The target is a DNA-binding helix-turn-helix protein from Leptospira alstonii.

Target sequence: MEEKLNSFIEAKQYRDSNFRLSDLSLHLGISLHQTSCYLNQHKGISFNDFINHFRIEEAKRIILKSNHNINLNDIALASGFNSYTSFHRSFKKITGISPSRFGKASGGAP

Starting binder sequence: SLPPLLAGASPVIRPRFEELAREVAEMPLEDQAAFRQLLREPGSGQDKLRRAKAFVHELRRRREAAQ

Modelled complex:
Amino acid sequence: MEEKLNSFIEAKQYRDSNFRLSDLSLHLGISLHQTSCYLNQHKGISFNDFINHFRIEEAKRIILKSNHNINLNDIALASGFNSYTSFHRSFKKITGISPSRFGKASGGAP
Amino acid sequence: SLPPLLAGASPVIRPRFEELAREVAEMPLEDQAAFRQLLREPGSGQDKLRRAKAFVHELRRRREAAQ
């Protein structure tokens, strides 16, 4: 179970905006209910919080490696979000600051 | 075969396209042709990336279901 979950993370499949709980269930080879229970019992989180954690970590990596002139809508899409609104909300929830402020703090001077 | 279809893609979006294209290159030729046709459809770089992600998502599901 944990090995299959780790392979999903290593393949960065969380960047797929269409990835749903049912896709994780198929990947793990267990039911939807069992998948949700596994995440709650062993990780202490919902599927949405699980997937958004990795998507936000990916977004942070892209911002840190990028020049100041990047489009935050592109970063949202590249990291796995369908909309800037959901990206902005999740980014603030997880990091405590907006993506714009994070980029300014990270990409100040060379 | 991808560079013309990626014209105007930002430096953030282009690497994602290249990764998806490499994955598709390992698929049967009819899937490769379908991928290229899908990217010829009009749209922004963002629209095209959304299409590409959905297409590759479905290919992955078929592969897992066949195993």
């Amino acid at each position: 179970m944990e090995e299959k979950l780790n392979s999903f993370i290593e393949a960065k499949q969380y960047r797929d905006s269409n990835f749903r709980l049912s896709d994780l269930s198929l990947h793990l080879g267990i039911s939807l209910h069992q998948t949700s229970c596994y995440l709650n019992q062993h990780k202490g989180i919902s599927f949405n919080d699980f997937i958004n954690h990795f998507r936000i970590e990916e977004a942070k990596r892209i911002i840190l490696k990028s020049n100041h002139n990047i489009n935050l809508n592109d970063i949202a899409l590249a990291s796995g979000f369908n909309s800037y609104t959901s990206f902005h909300r999740s980014f603030k929830k997880i990091t405590g600051i907006s993506p714009s402020r994070f980029g300014k703090a990270s990409g100040g001077a060379p | 075969s991808l560079p013309p279809l990626l014209a105007g893609a930002s430096p953030v979006i282009r690497p994602r396209f290249e990764e998806l294209a490499r994955e598709v290159a390992e698929m049967p030729l009819e899937d490769q042709a379908a991928f290229r046709q899908l990217l010829r459809e009009p749209g922004s770089g963002q629209d095209k990336l959304r299409r590409a992600k959905a297409f590759v998502h479905e290919l992955r599901r078929r592969r897992e279901a066949a195993q």

Every gain, loss or lack of change described here is a computed estimate rather than a measurement, as is every structure.

## Design 1: position 50

The first replacement is R to I at position 50, in the binder's fourth helix. The calculation rates it about level with the starting sequence, which remains the working design.

R50 rests against target L77, and I50 does the same. The nonpolar stem of arginine and the branched hydrocarbon of isoleucine can both cover a leucine, so the positive charge appears dispensable here. Binder V12 loses touch with target I62, at no evident net cost.

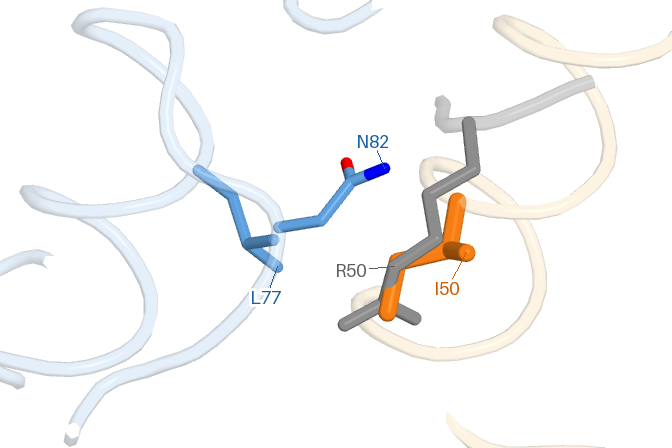
R to I at binder position 50 near target L77 and N82, with the old side chain in gray, the new one in orange and target residues in blue. The close-ups each come from a single predicted structure, whose polar contacts are dashed; the description keeps to bonds found in a majority of the models.

## Design 2: position 61

Further along the fourth helix, the replacement is R to E at position 61. This design is disfavored by the calculation and is set aside.

R61 only grazes target D23 and L26. With glutamate there, the binder can no longer be placed reliably on the target, so the new contacts are unknown. One plausible cause is that a negative side chain is unwelcome next to the negative D23.

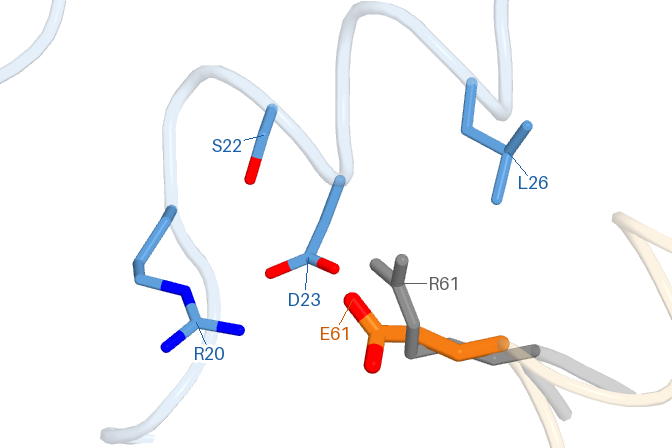
R to E at binder position 61, with target R20, S22, D23 and L26.

## Design 3: positions 50 and 61

This design combines R to N at position 50 with R to N at position 61. By the score, it is inferior to the working design, and neither replacement is kept.

The arginines lie against target L77 and at the fringe of target D23 and L26, respectively. The variant has no dependable predicted placement. Asparagine is short and polar, and may cover L77 less well than arginine or isoleucine, but the two replacements cannot be judged separately.

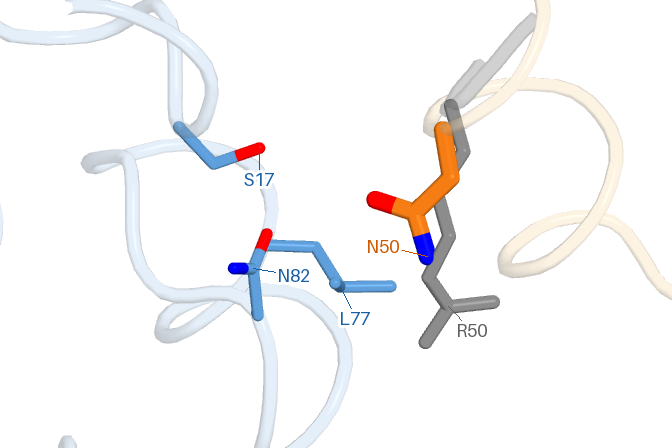
R to N at binder position 50, with target S17, L77 and N82.

## Design 4: positions 13, 19 and 57

The replacements are I to H at position 13 and E to W at position 19, both in the second helix, and H to T at position 57 in the fourth. The calculation strongly disfavors the combination, so the working design stands.

In the working design, I13 leans on target D74, E19 forms a salt bridge with target R15, and H57 hydrogen-bonds to target D16 while touching N18. How the variant would dock is uncertain. Tryptophan cannot supply the salt bridge and threonine has less reach than histidine, but any of the three changes could be responsible.

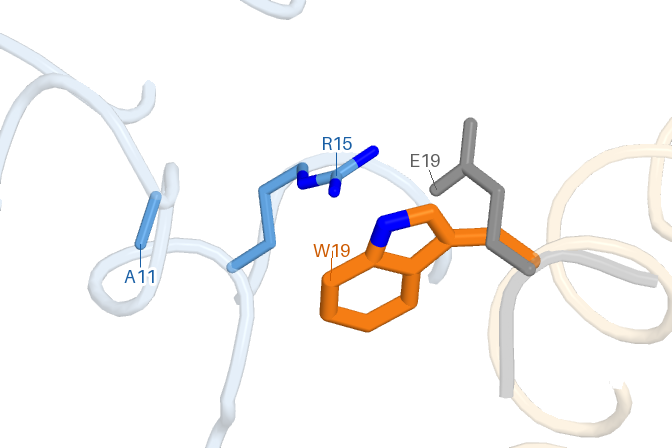
E to W at binder position 19, overlaid on the earlier design's pose, with target A11 and R15.

## Design 5: position 46

Here the replacement is Q to R at position 46, in the fourth helix. The result is superior by the score and becomes the working design.

Q46 hydrogen-bonds to target D74 and lies against target L77. R46 keeps the L77 contact, also reaches target N73, and forms a salt bridge with D74. Arginine seems well matched to this spot, where an acid sits close to a leucine: its charged tip serves the former and its long stem the latter.

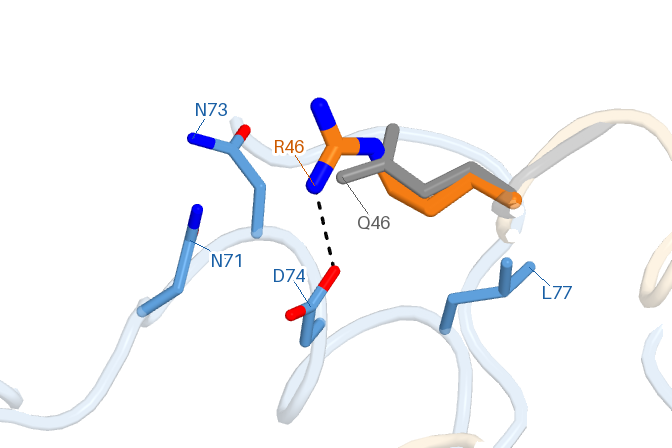
Q to R at binder position 46, with target N71, N73, D74 and L77.

## Design 6: positions 15, 16 and 61

The second helix receives P to E at position 15 and R to F at position 16, while the fourth receives R to M at position 61. Together they are favored by the calculation, and all three join R46 in the working design.

P15 has no lasting contact with the target, whereas E15 forms a salt bridge with target K65. R16 lies against target R15 and A78, which brings like charges together; F16 covers the same residues with a neutral ring. M61 settles against target D23, which R61 only brushes. Added charge pairing, relief of repulsion and closer packing are all reasonable explanations, and this design does not distinguish among them.

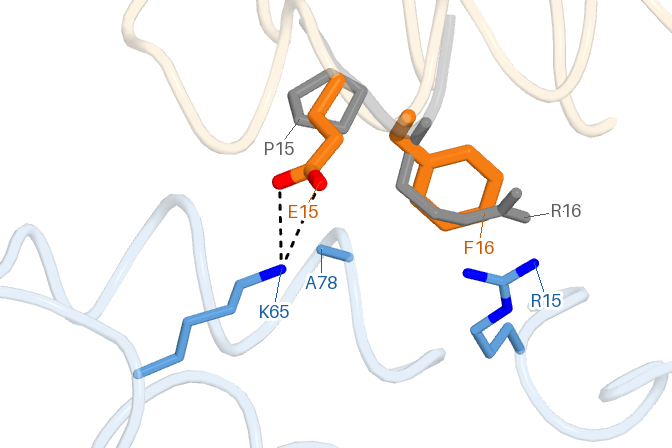
R to F at binder position 16 and P to E at position 15, with target R15, K65 and A78.

## Design 7: position 57

The single replacement is H to R at position 57. It proves far inferior by the score, and histidine stays.

In the working design, H57 nestles among target D16, N18, F19 and D23, with a hydrogen bond to D23. R57 forms salt bridges with D16 and D23, but gives up the contacts with N18 and F19 and comes close to the positive target R20. The compact ring probably fits this site in a way that charge pairing cannot make up for.

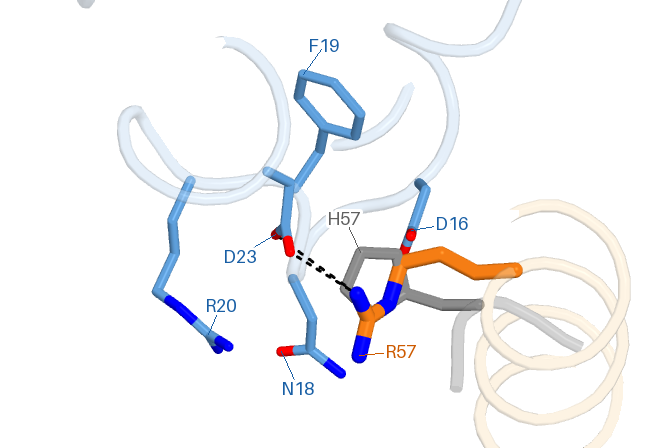
H to R at binder position 57, with target D16, N18, F19, R20 and D23.

## Design 8: positions 10 and 64

This design pairs S to K at position 10, in the loop before the second helix, with E to Y at position 64, late in the fourth. The pair is heavily disfavored by the calculation and is dropped.

S10 hydrogen-bonds to target D74, while K10 merely touches it and forms no salt bridge. Y64 preserves E64's contacts with target L26 and H27, including the hydrogen bond to H27, and adds a hydrogen bond to target Q13. Elsewhere, binder H57 loses contact with target N18. The lost serine bond may matter, as may the greater bulk at either position, but neither replacement is isolated.

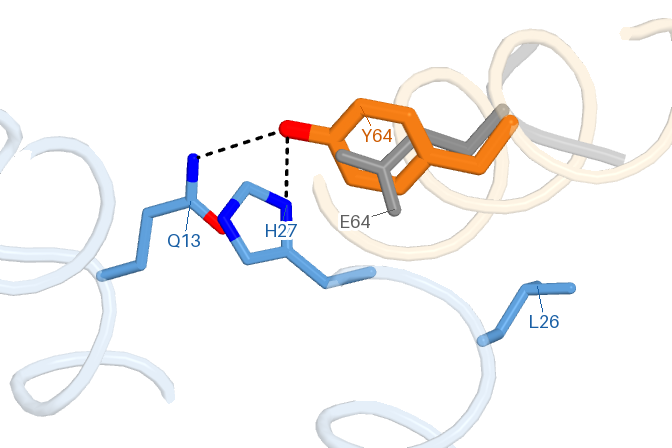
E to Y at binder position 64, with target Q13, L26 and H27.

## Design 9: positions 46 and 57

A reversion, R to Q at position 46, accompanies H to R at position 57. The score marks this design as much inferior, and the working design is unchanged.

Q46 hydrogen-bonds to target D74 and the backbone of target N73, but the salt bridge is gone. R57 again pairs with target D16 and D23 while leaving N18 and F19. Binder K53, M61 and E64 also lose their respective contacts with target S17, D23 and L26, suggesting a looser fit along the helix. The outcome agrees with designs 5 and 7, which individually favor R46 and H57.

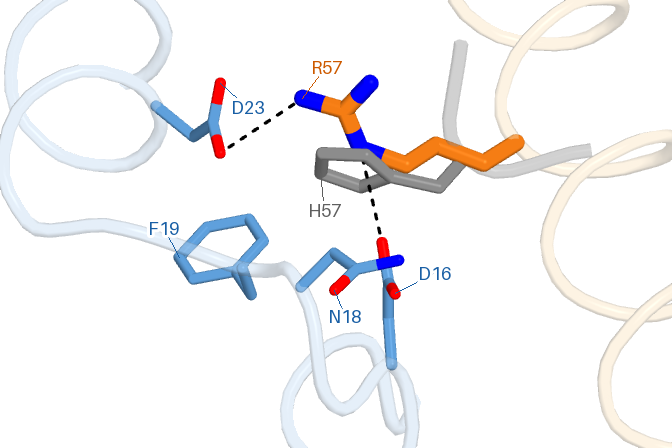
H to R at binder position 57, with target D16, N18, F19 and D23.

## Design 10: positions 12 and 13

Neighbors in the second helix change together: V to K at position 12 and I to Y at position 13. The calculation disfavors this by a wide margin, and both are discarded.

V12 sits against the hydrophobic target residues I62 and I75, and I13 against target D74. No trustworthy arrangement emerges for the variant. Pressing a charged lysine against isoleucines would be costly, and tyrosine may be too large for the adjacent space, though both explanations are inferences.

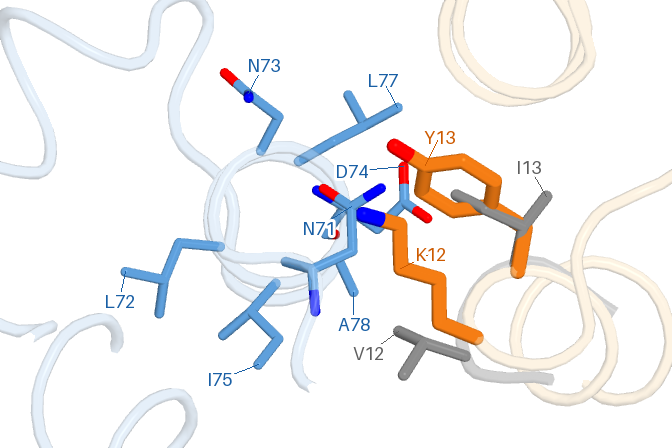
V to K at binder position 12 and I to Y at position 13, overlaid on the earlier design's pose, with target N71, L72, N73, D74, I75, L77 and A78.

## Design 11: positions 4 and 17

The replacements are P to E at position 4, in the first helix, and F to L at position 17, in the second. This design is far superior by the score and takes over as the working design.

Neither position touches the target consistently, before or after, and binder H57 loses its hydrogen bond and packing with target D23. The contacts therefore do not explain the gain. The binder's own fold may hold its helices in a better arrangement, but that is conjecture, and the credit belongs to the pair.

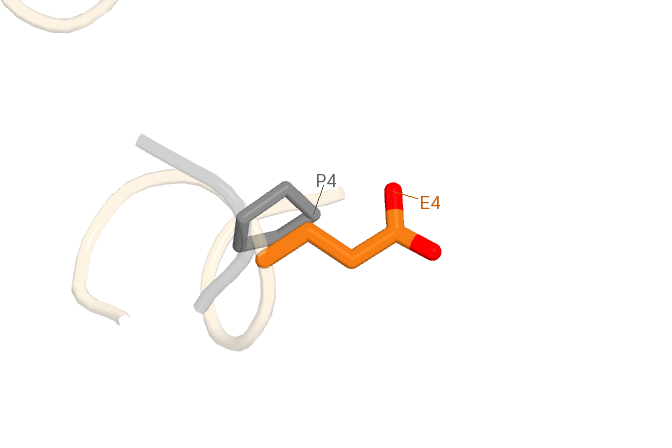
P to E at binder position 4, with no target residue near enough to draw.

## Design 12: position 9

In the loop before the second helix, the replacement is A to M at position 9. The score is essentially unchanged, and the working design retains alanine.

Neither side chain makes a persistent target contact. Although the adjacent binder S10 is at the interface, the added length of methionine apparently finds nothing to engage.

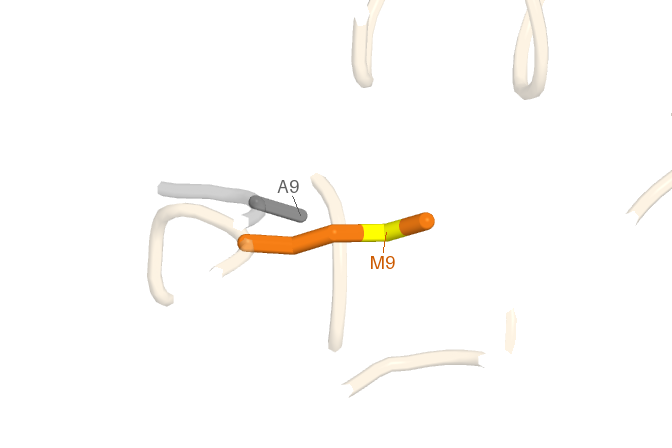
A to M at binder position 9, with no target residue within drawing range.

## Design 13: position 25

Next comes A to G at position 25, in the second helix. The calculation neither favors nor disfavors it appreciably, and it is not carried forward.

This position stays clear of the target with either residue. Glycine generally makes a helix less stable, but no such cost shows in this comparison.

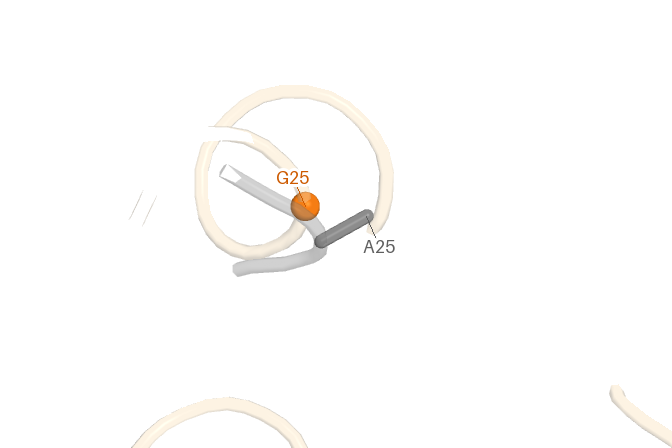
A to G at binder position 25, with no target residue close enough to show.

## Design 14: position 16

The aromatic side chain is enlarged by F to W at position 16. Tryptophan is sharply disfavored by the calculation, so F16 remains.

W16 keeps the contacts with target R15 and A78 and adds a hydrogen bond to the A78 backbone. Binder V12 gains target I70 and binder H57 regains target D23, while binder K53 loses its hydrogen bond to target S17. These changes do not clearly account for so large a decline. The bigger ring may shift the binder out of its preferred seating, and the extra contacts evidently do not compensate.

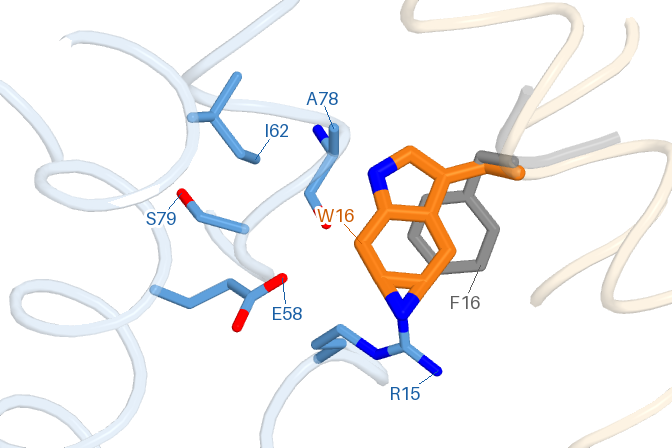
F to W at binder position 16, with target R15, E58, I62, A78 and S79.

## Design 15: position 46

This design makes the replacement R to L at position 46. By the score it is greatly inferior, and arginine is retained.

R46 lies across target N73, D74 and L77 and forms a salt bridge with D74. With leucine, the prediction no longer settles on a reliable complex. Leucine could suit L77 but offers nothing to the aspartate. Since glutamine and arginine both bond to D74, the position appears to need a polar tip, preferably a positive one.

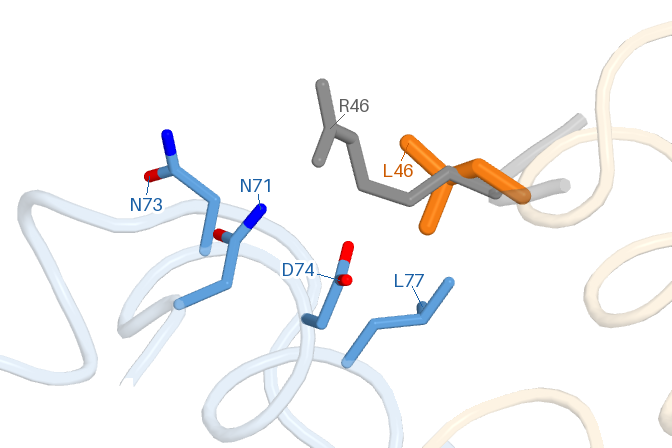
R to L at binder position 46, with target N71, N73, D74 and L77.

## Design 16: positions 46, 53 and 60

All the replacements fall in the fourth helix: R to K at position 46, K to F at position 53 and R to E at position 60. The calculation weighs heavily against the set, and none is adopted.

The variant's position on the target is unresolved. Lysine keeps the charge of R46 but lacks its broad hydrogen-bonding tip. K53 hydrogen-bonds to target S17 and to the backbone of target R15 and L77, which a phenylalanine side chain cannot do. R60 skims target D16, where glutamate could be repelled. With these changes combined, it is unknown whether lysine alone would serve at position 46.

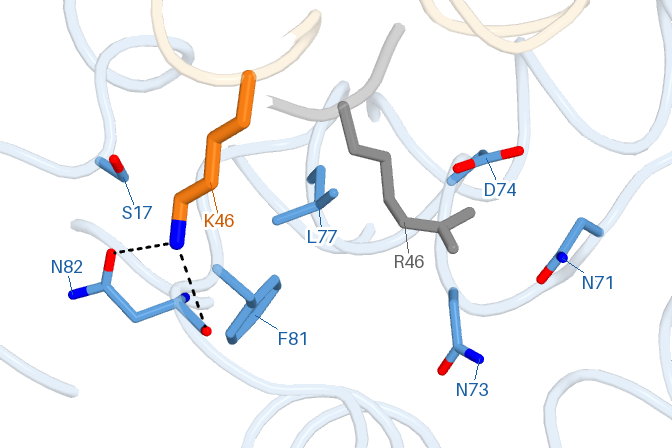
R to K at binder position 46, with target S17, N71, N73, D74, L77, F81 and N82.

## Design 17: positions 49 and 53

Here L to N at position 49 is combined with K to W at position 53. The design comes out far inferior by the score and is not kept.

L49 makes a hydrophobic contact with target L77, and the slender K53 links the target's R15–S17 stretch to the L77 backbone. The variant cannot be docked with any certainty. Asparagine removes nonpolar surface, and tryptophan is unlikely to reproduce lysine's hydrogen bonds. Both designs with a ring at position 53 fare badly, which hints at a need for lysine, although each carries other changes.

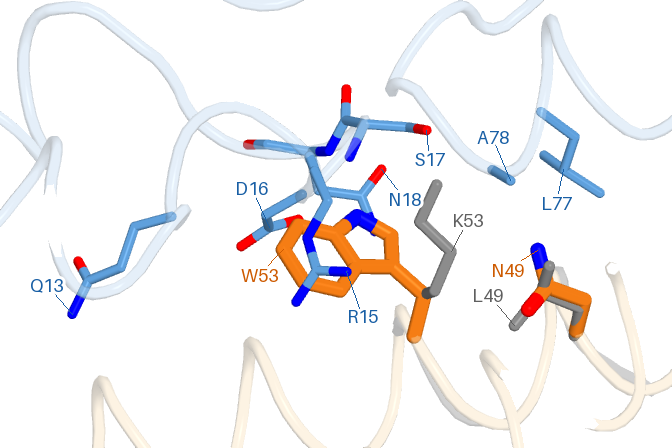
K to W at binder position 53 and L to N at position 49, overlaid on the earlier design's pose, with target Q13, R15, D16, S17, N18, L77 and A78.

## Design 18: positions 49 and 64

The replacements are L to M at position 49 and E to S at position 64. They are strongly disfavored by the calculation, leaving the working design as it is.

M49 retains target L77 and extends to target A78. The shorter S64 still touches target L26, but loses both the packing and the hydrogen bond that E64 has with target H27. Binder R46 also loses its packing against target N73 and D74. The decline could stem from the lost hold on H27, from methionine disturbing the nearby R46, or from both.

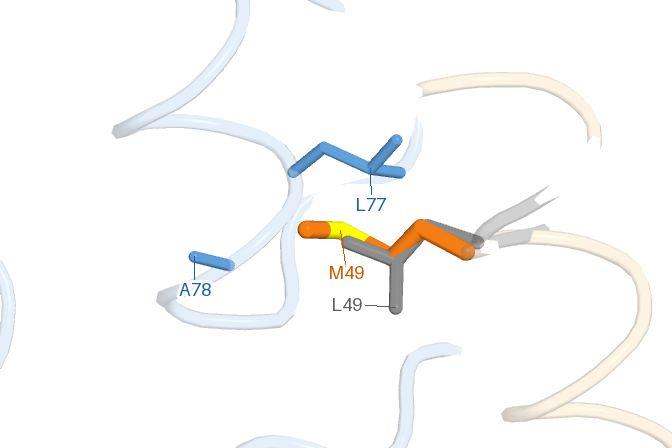
L to M at binder position 49, with target L77 and A78.

## What this target wants

The best design overall is design 11. It is far superior to the start by the score, and its interface is predicted with confidence. It carries P to E at position 4, P to E at position 15, R to F at position 16, F to L at position 17, Q to R at position 46 and R to M at position 61.

Final binder sequence: SLPELLAGASPVIREFLEELAREVAEMPLEDQAAFRQLLREPGSGRDKLRRAKAFVHELRMRREAAQ

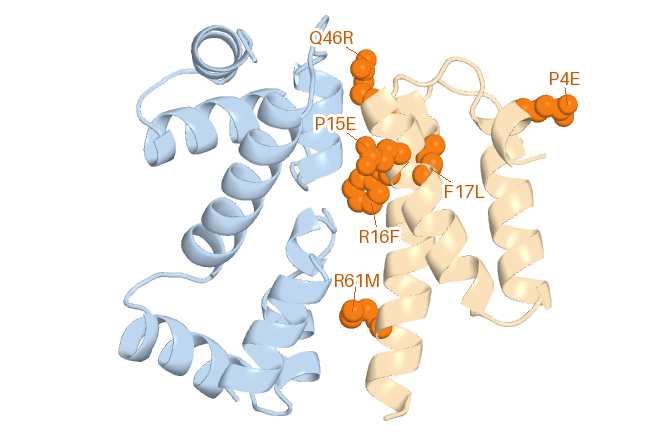
The whole final complex, with the target in pale blue, the binder in pale orange and side chains that differ from the start as orange spheres.

The predictions favor a binder whose second and fourth helices meet around target D74, L77 and A78. Arginine at binder position 46 is the best-supported choice, pairing with D74 while covering L77. Binder S10 also hydrogen-bonds to D74, and I13 rests against it. Nonpolar side chains at positions 12 and 49 meet the target's I62 and I75 and its L77, respectively, while position 50 accepts arginine or isoleucine.

Around target R15, the favored arrangement has phenylalanine at binder position 16 and an acid at position 19. The salt bridge from binder E15 to target K65, seen in design 6, is not among the final contacts. Along the fourth helix, K53 bonds to target S17 and nearby backbone, the compact H57 fits target D16 and N18, M61 lies against target D23, and E64 reaches target L26 and H27. Several of these positions change only in combination, so their individual requirements are less certain.

The calculations argue most directly against tryptophan at position 16, leucine at 46, arginine at 57 and glutamate at 61, and more tentatively against a charge at 12, a ring at 53 or a short polar residue at 49 or 64. They do not reliably reward an extra salt bridge or hydrogen bond when the existing fit changes with it. They can also respond strongly to residues outside the interface, as the pair at positions 4 and 17 shows.